Researcher: The target is KhpA, an RNA-binding protein from Bdellovibrio: MNDMESYKGFKEENRIKGDDINADEYREEIRQLIEKVVRFLVDQPETVTVTTYVGPKTTVYRVNCAKDNLGQVIGAQGKTIMGLRAVVHAMTARNGIRSIVEIPV

The starting binder is a nanobody: QVQLQESGGGLVQPGGSLRLSCAASGFIDDDSSLSWVRQAPGEGREWVSSIIVIDGDTYYADSVKGRFTIARDNVKNTLYLLMDSLKSDDTAVYYCARQSLTGDGRVSWGQGTQVTVSS

A model of the two together, with the target as the first chain:
Amino acid sequence: MNDMESYKGFKEENRIKGDDINADEYREEIRQLIEKVVRFLVDQPETVTVTTYVGPKTTVYRVNCAKDNLGQVIGAQGKTIMGLRAVVHAMTARNGIRSIVEIPV
Amino acid sequence: QVQLQESGGGLVQPGGSLRLSCAASGFIDDDSSLSWVRQAPGEGREWVSSIIVIDGDTYYADSVKGRFTIARDNVKNTLYLLMDSLKSDDTAVYYCARQSLTGDGRVSWGQGTQVTVSS
Repeated sequence: MNDMESYKGFKEENRIKGDDINADEYREEIRQLIEKVVRFLVDQPETVTVTTYVGPKTTVYRVNCAKDNLGQVIGAQGKTIMGLRAVVHAMTARNGIRSIVEIPV
Repeated sequence: QVQLQESGGGLVQPGGSLRLSCAASGFIDDDSSLSWVRQAPGEGREWVSSIIVIDGDTYYADSVKGRFTIARDNVKNTLYLLMDSLKSDDTAVYYCARQSLTGDGRVSWGQGTQVTVSS
């Protein structure tokens, strides 16, 4: 039974190796997407970087930007960052990846 | 809201070891990231390490990998940072922080504990 219907995403031998490479490529695509979205939210988009940390169970996307722009990422009552987190979680879950978005602390 | 209190800082020689503690009062949900962040005099804050509550995954800044260990005691509701092979560049005020991963993006901070590595 193909696990694509359960959102596991892994396939048989040759495609499993390609799926491992695709998972890293997919993580990079998501990193770039987060970076682009955040750049649209802030006054100094050139200061925005997103770094990926891959753990055994969870992938962390750490967002950095100019300190004065952090409020724009968070949004009023945190609504913007809550929305970004929800979309990223939904997208990565379809590919069997648990993800989180961290802001600078 | 979570209240955080760091302790365990002090003066240590290069190459020495130190254990920092962060006692939390209040509920820390599974959807939290707990972090250590440090600030050297005249510098901005630098992320050091994080642990994800729900799965225990740990993450480290390159500057501390292999020397520092983050750990959590769920029963005591306490976050630890075990620091080995300390260097003068590790001198800073160390803060613990809690960030809810599904909440409103607010970060709870402790008051900080001073670590001084003097040669």

Where do they meet?

Modeller: The nanobody's CDR2 lies against target strands carrying Tyr53, Val60 and Ile100, and the loop from Gly55 to Thr58. CDR3 reaches the target's helical Arg85, while framework residues cover its terminal Val105. Numbering is sequential along each chain, with no antibody scheme. Structures and outcomes are computed rather than measured, with each change's effect inferred from how a structure prediction model rates the interface.

Researcher: What does Q99P do in CDR3?

Modeller: It is predicted to impair binding. Binder Gln99 hydrogen-bonds to target Arg85 and the backbone of Ile103. Proline's side chain can do neither, a plausible cause, though this variant cannot be placed reliably on the target.

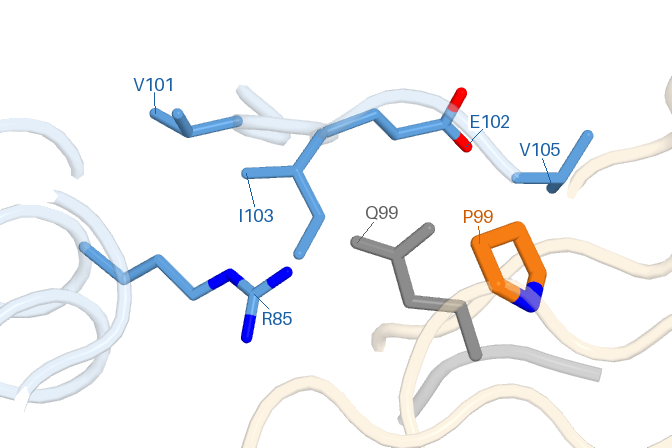
Q99P near target Arg85 and Ile103, with the old side chain gray, the new one orange and target residues blue. Here and below, any dashes link polar atoms that lie close in one sampled model; the text counts only contacts that most of the models share.

Researcher: And V107I, further along CDR3?

Modeller: Predicted binding is about the same. The larger side chain keeps target Val105 and reaches Ile103. Elsewhere, binder Gln99 gains contact with target Glu102, while binder Ile52 loses target Ile100. The starting sequence remains the working design.

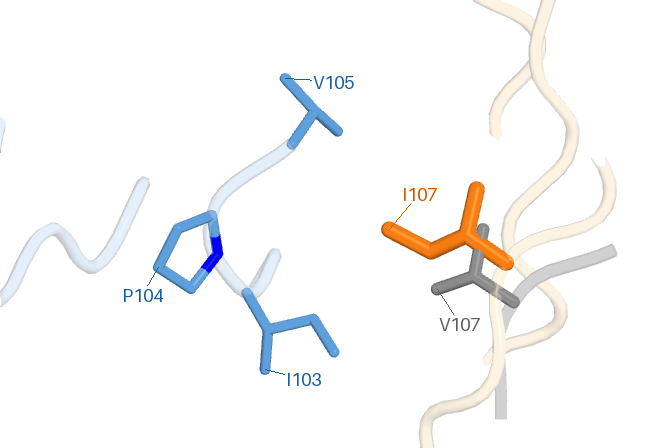
V107I with target Ile103, Pro104 and Val105.

Researcher: What about S50D in CDR2?

Modeller: It is predicted to be tolerated, without benefit, and is not kept. Serine only grazes target Arg62 and Glu102. Aspartate forms a salt bridge with the arginine but sits near the negative glutamate, so attraction and repulsion may cancel.

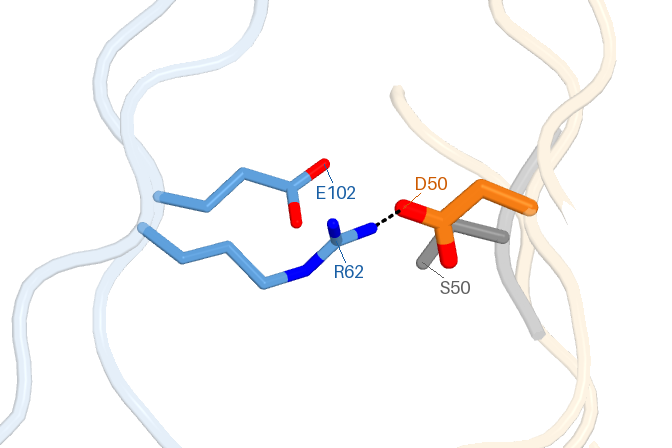
S50D with target Arg62 and Glu102.

Researcher: How does Q99L fare?

Modeller: It is predicted to bind far worse. No dependable pose emerges, so its contacts are unknown. Leucine is close to glutamine in size but, like proline, lacks the side-chain amide, suggesting that the hydrogen bonds to target Arg85 and Ile103 matter.

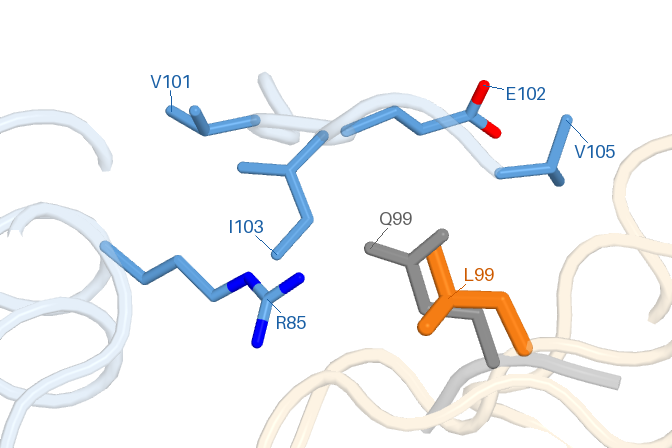
Q99L with target Arg85, Glu102 and Ile103.

Researcher: What happens with Y59S in CDR2?

Modeller: The modelled interaction gets weaker. Binder Tyr59 rests against target Tyr53, Gly55 and Val60 and hydrogen-bonds to the Thr58 backbone. Serine, probably too short, holds no consistent contact. Binder Ile54 and Asp104 newly meet target Arg98 and Gly78, respectively, apparently without compensating.

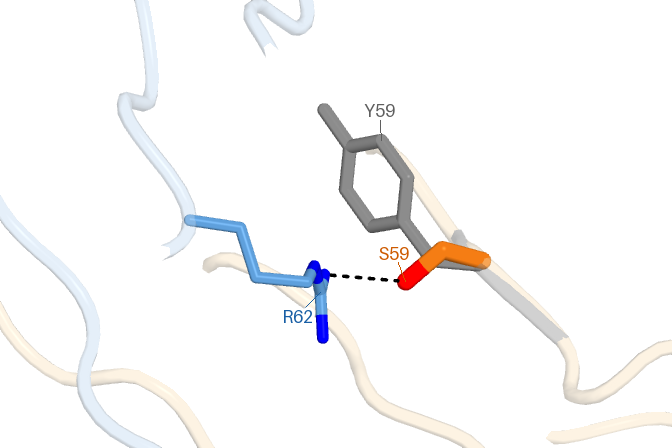
Y59S near target Arg62, with the old binder overlaid on the new pose.

Researcher: And D104M in CDR3?

Modeller: Predicted binding hardly moves, so aspartate stays. It only skims the target around Ile74 to Met82. Methionine settles against target Gln77, but the backbone hydrogen bond from binder Ser100 to target Arg85 disappears, perhaps an even trade.

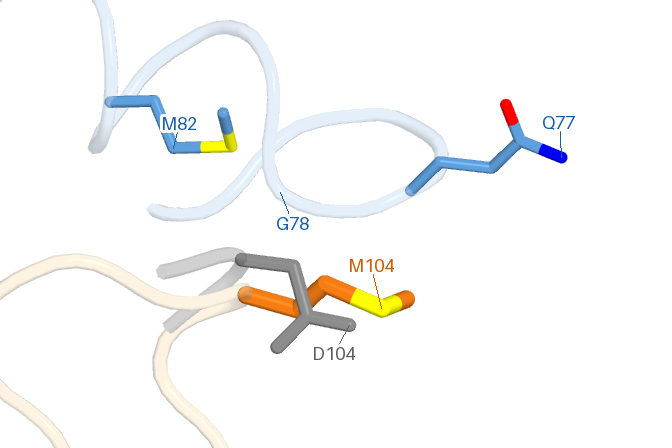
D104M with target Gln77, Gly78 and Met82.

Researcher: What of G103A, next door?

Modeller: The change is predicted to be neutral and is not carried forward. Like glycine, alanine scarcely reaches target Met82 and Arg85, so its methyl group seems to add little. Binder Ser100 again loses its backbone bond to target Arg85.

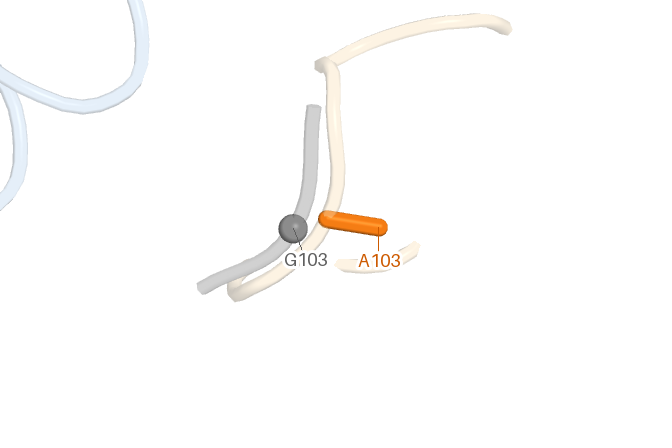
G103A, with no target residue close enough to draw.

Researcher: What does L101Y do in the same loop?

Modeller: It is predicted to improve binding. Leucine contacts only target Ile100, whereas tyrosine also lies against Arg85 and Glu102 and hydrogen-bonds to that glutamate. A broad ring with a polar tip seems to suit this partly hydrophobic, partly charged patch. Binder Val107 gains target Ile103, though binder Ser100 loses its bond to target Arg85. L101Y enters the working design.

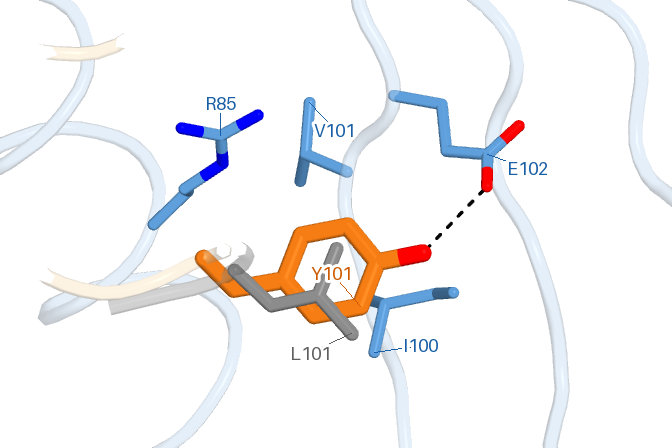
L101Y with target Arg85, Ile100 and Glu102.

Researcher: On that background, what about Y59M?

Modeller: The modelled interaction gets much weaker. In this working design, binder Tyr59 sits against target Tyr53 and Val60, and methionine touches both too. The contacts do not explain the drop, though a flexible chain may replace a flat ring poorly.

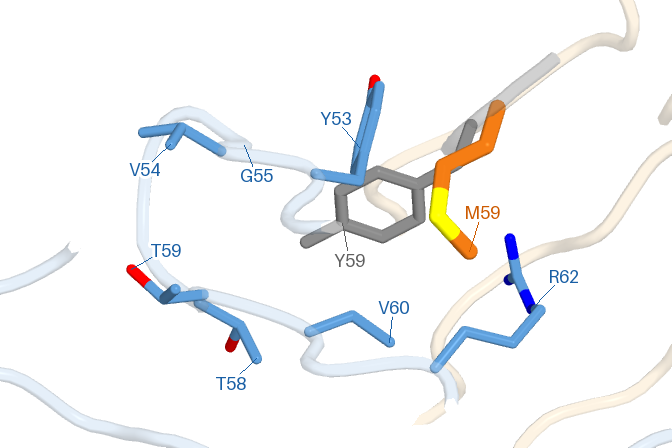
Y59M with target Tyr53, Thr58 and Val60.

Researcher: And D55M in CDR2?

Modeller: It is predicted to be damaging. Binder Asp55 leans on target Lys57, hydrogen-bonds to Thr58 and forms a salt bridge with Arg98. Methionine touches Lys57 and Arg98 and makes a backbone hydrogen bond to Lys57, but loses the Thr58 bond and the charge pairing, which probably accounts for the cost.

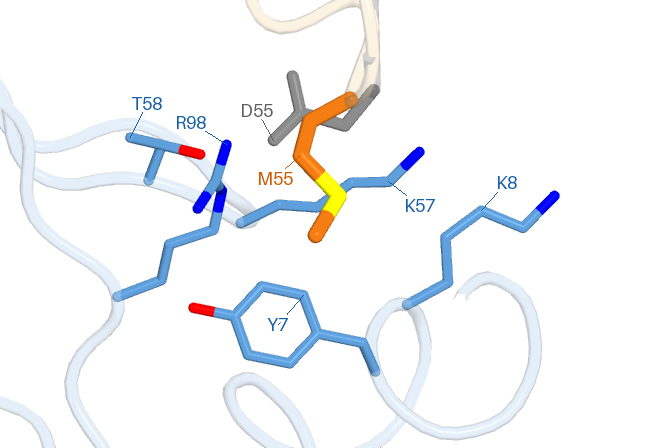
D55M near target Lys57, Thr58 and Arg98, with the old binder overlaid on the new pose.

Researcher: How does the round with Y59W go?

Modeller: That variant is predicted to bind worse. Tryptophan meets target Tyr53 and Val60 just as tyrosine does, so the contacts offer no explanation. Taken with serine and methionine, it suggests that tyrosine's particular shape or hydroxyl matters beyond aromatic bulk.

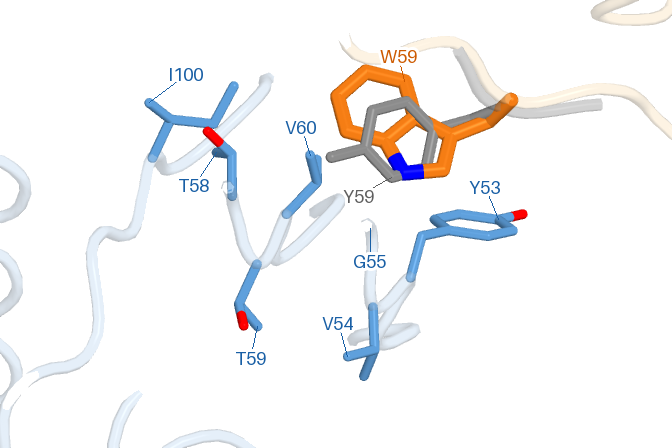
Y59W with target Tyr53, Val60 and Ile100.

Researcher: What about I52L in CDR2?

Modeller: This change is predicted to be advantageous. Leucine keeps isoleucine's contact with target Ile100 and adds Thr58, perhaps because it branches further from the backbone. The gain may also involve shifts elsewhere. Binder Ser100 and Tyr101 gain backbone hydrogen bonds to target Arg85. Tyr101 stops lying against that arginine and swaps its hydrogen bond with target Glu102 for one with Arg98, which loses its salt bridge to binder Asp55. The working design becomes I52L/L101Y.

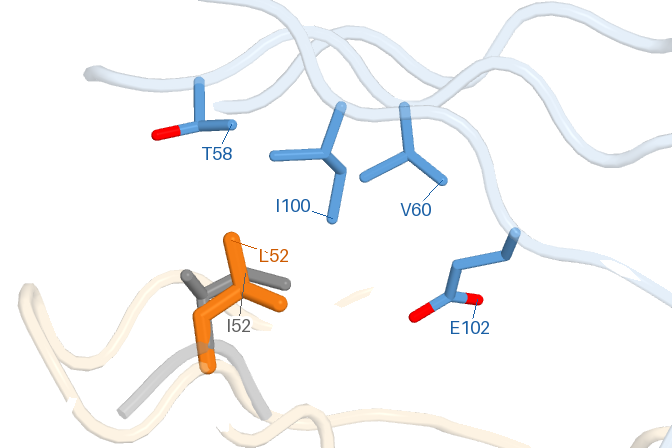
I52L with target Thr58, Val60 and Ile100.

Researcher: What follows from D55S?

Modeller: It is predicted to impair binding severely. Serine preserves the contacts with target Lys57 but loses the hydrogen bond to Thr58, as methionine did, hinting that this bond matters. Binder Leu52 and Tyr101 gain some packing, but CDR3 gives up hydrogen bonds to target Arg98 and Arg85 and its contact with Met82.

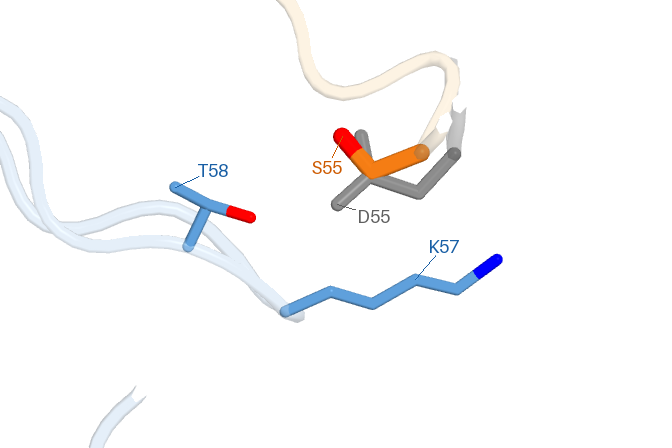
D55S with target Lys57 and Thr58.

Researcher: And G103P?

Modeller: The modelled interaction gets weaker. Binder Gly103 now has a backbone hydrogen bond to target Arg85, which proline exchanges for contact with Met82. Binder Ser100 and Tyr101 also lose their backbone bonds to that arginine, and the tyrosine shifts from target Arg98 to Glu102 and Arg85. Since alanine was tolerated in an earlier background, proline's rigid ring may be distorting the loop.

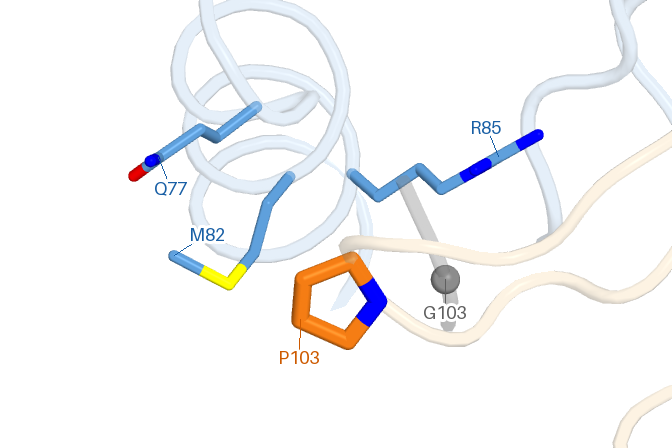
G103P with target Gln77, Met82 and Arg85.

Researcher: What does S100R do in CDR3?

Modeller: The variant is predicted to bind better, and the working design takes on the change. Arginine makes the same backbone hydrogen bond to target Arg85 as serine and adds no new contact, so the contacts leave the gain unexplained.

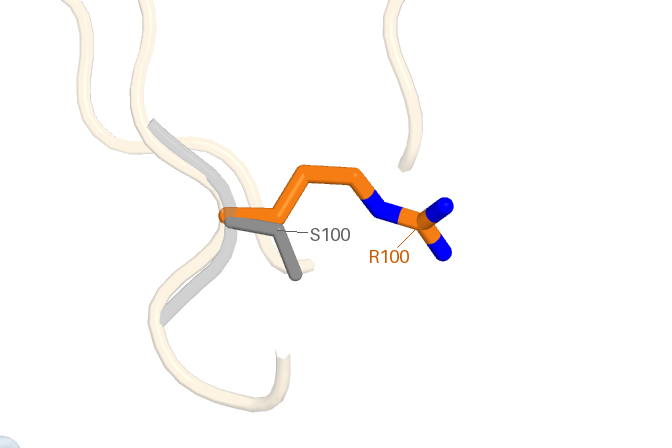
S100R, with no target residue near enough to draw.

Researcher: How about L52P?

Modeller: It is predicted to be highly damaging, so leucine stays. Proline retains target Ile100 but loses Thr58, while binder Asp55 and Asp57 gain salt bridges to target Arg98 and Lys57, respectively. Isoleucine also lacked the Thr58 contact, so a drop this large may reflect proline straining the CDR2 backbone.

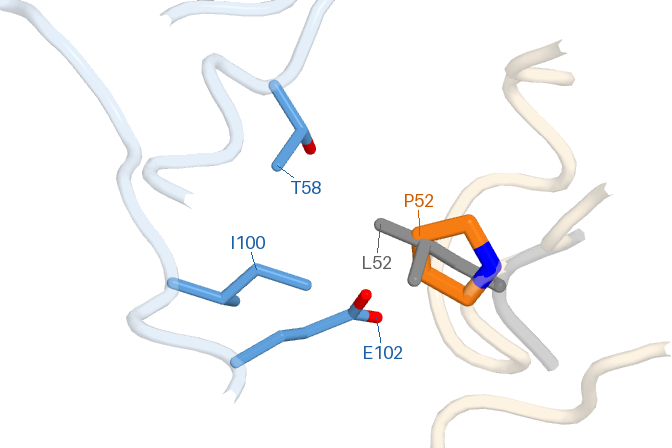
L52P with target Thr58, Ile100 and Glu102.

Researcher: Which design comes out best overall?

Modeller: I52L/S100R/L101Y, which has a confidently modelled interface and is predicted to bind far better than the start: QVQLQESGGGLVQPGGSLRLSCAASGFIDDDSSLSWVRQAPGEGREWVSSILVIDGDTYYADSVKGRFTIARDNVKNTLYLLMDSLKSDDTAVYYCARQRYTGDGRVSWGQGTQVTVSS

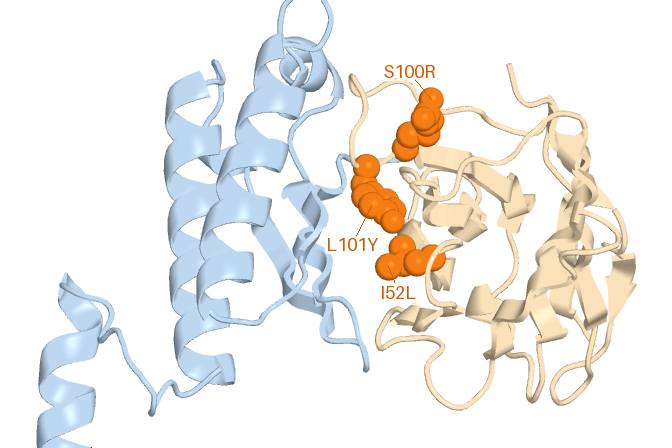
The whole final complex, with the target pale blue, the binder pale orange and side chains that differ from the start as orange spheres.

Researcher: What does this target want from a binder?

Modeller: In CDR2, the predictions favor leucine at 52 against target Thr58 and Ile100, aspartate at 55 hydrogen-bonding to target Thr58, and tyrosine at 59 over target Tyr53 and Val60. In CDR3, they favor glutamine at 99 linking target Arg85 and Ile103, tyrosine at 101 combining packing with hydrogen bonding, and a backbone able to engage target Arg85. Arginine at 100 is favored for unclear reasons.

Binder Ser33 and Asp57 supply further hydrogen bonds, and framework Val37, Trp47 and Trp109 add hydrophobic contact, though none of these is varied. The predictions disfavor proline at binder positions 52, 99 and 103, and every replacement tried for Asp55, Tyr59 and Gln99. Extra contacts from binder positions 50, 104 and 107 bring no predicted benefit, so a new contact alone is weak grounds for keeping a change.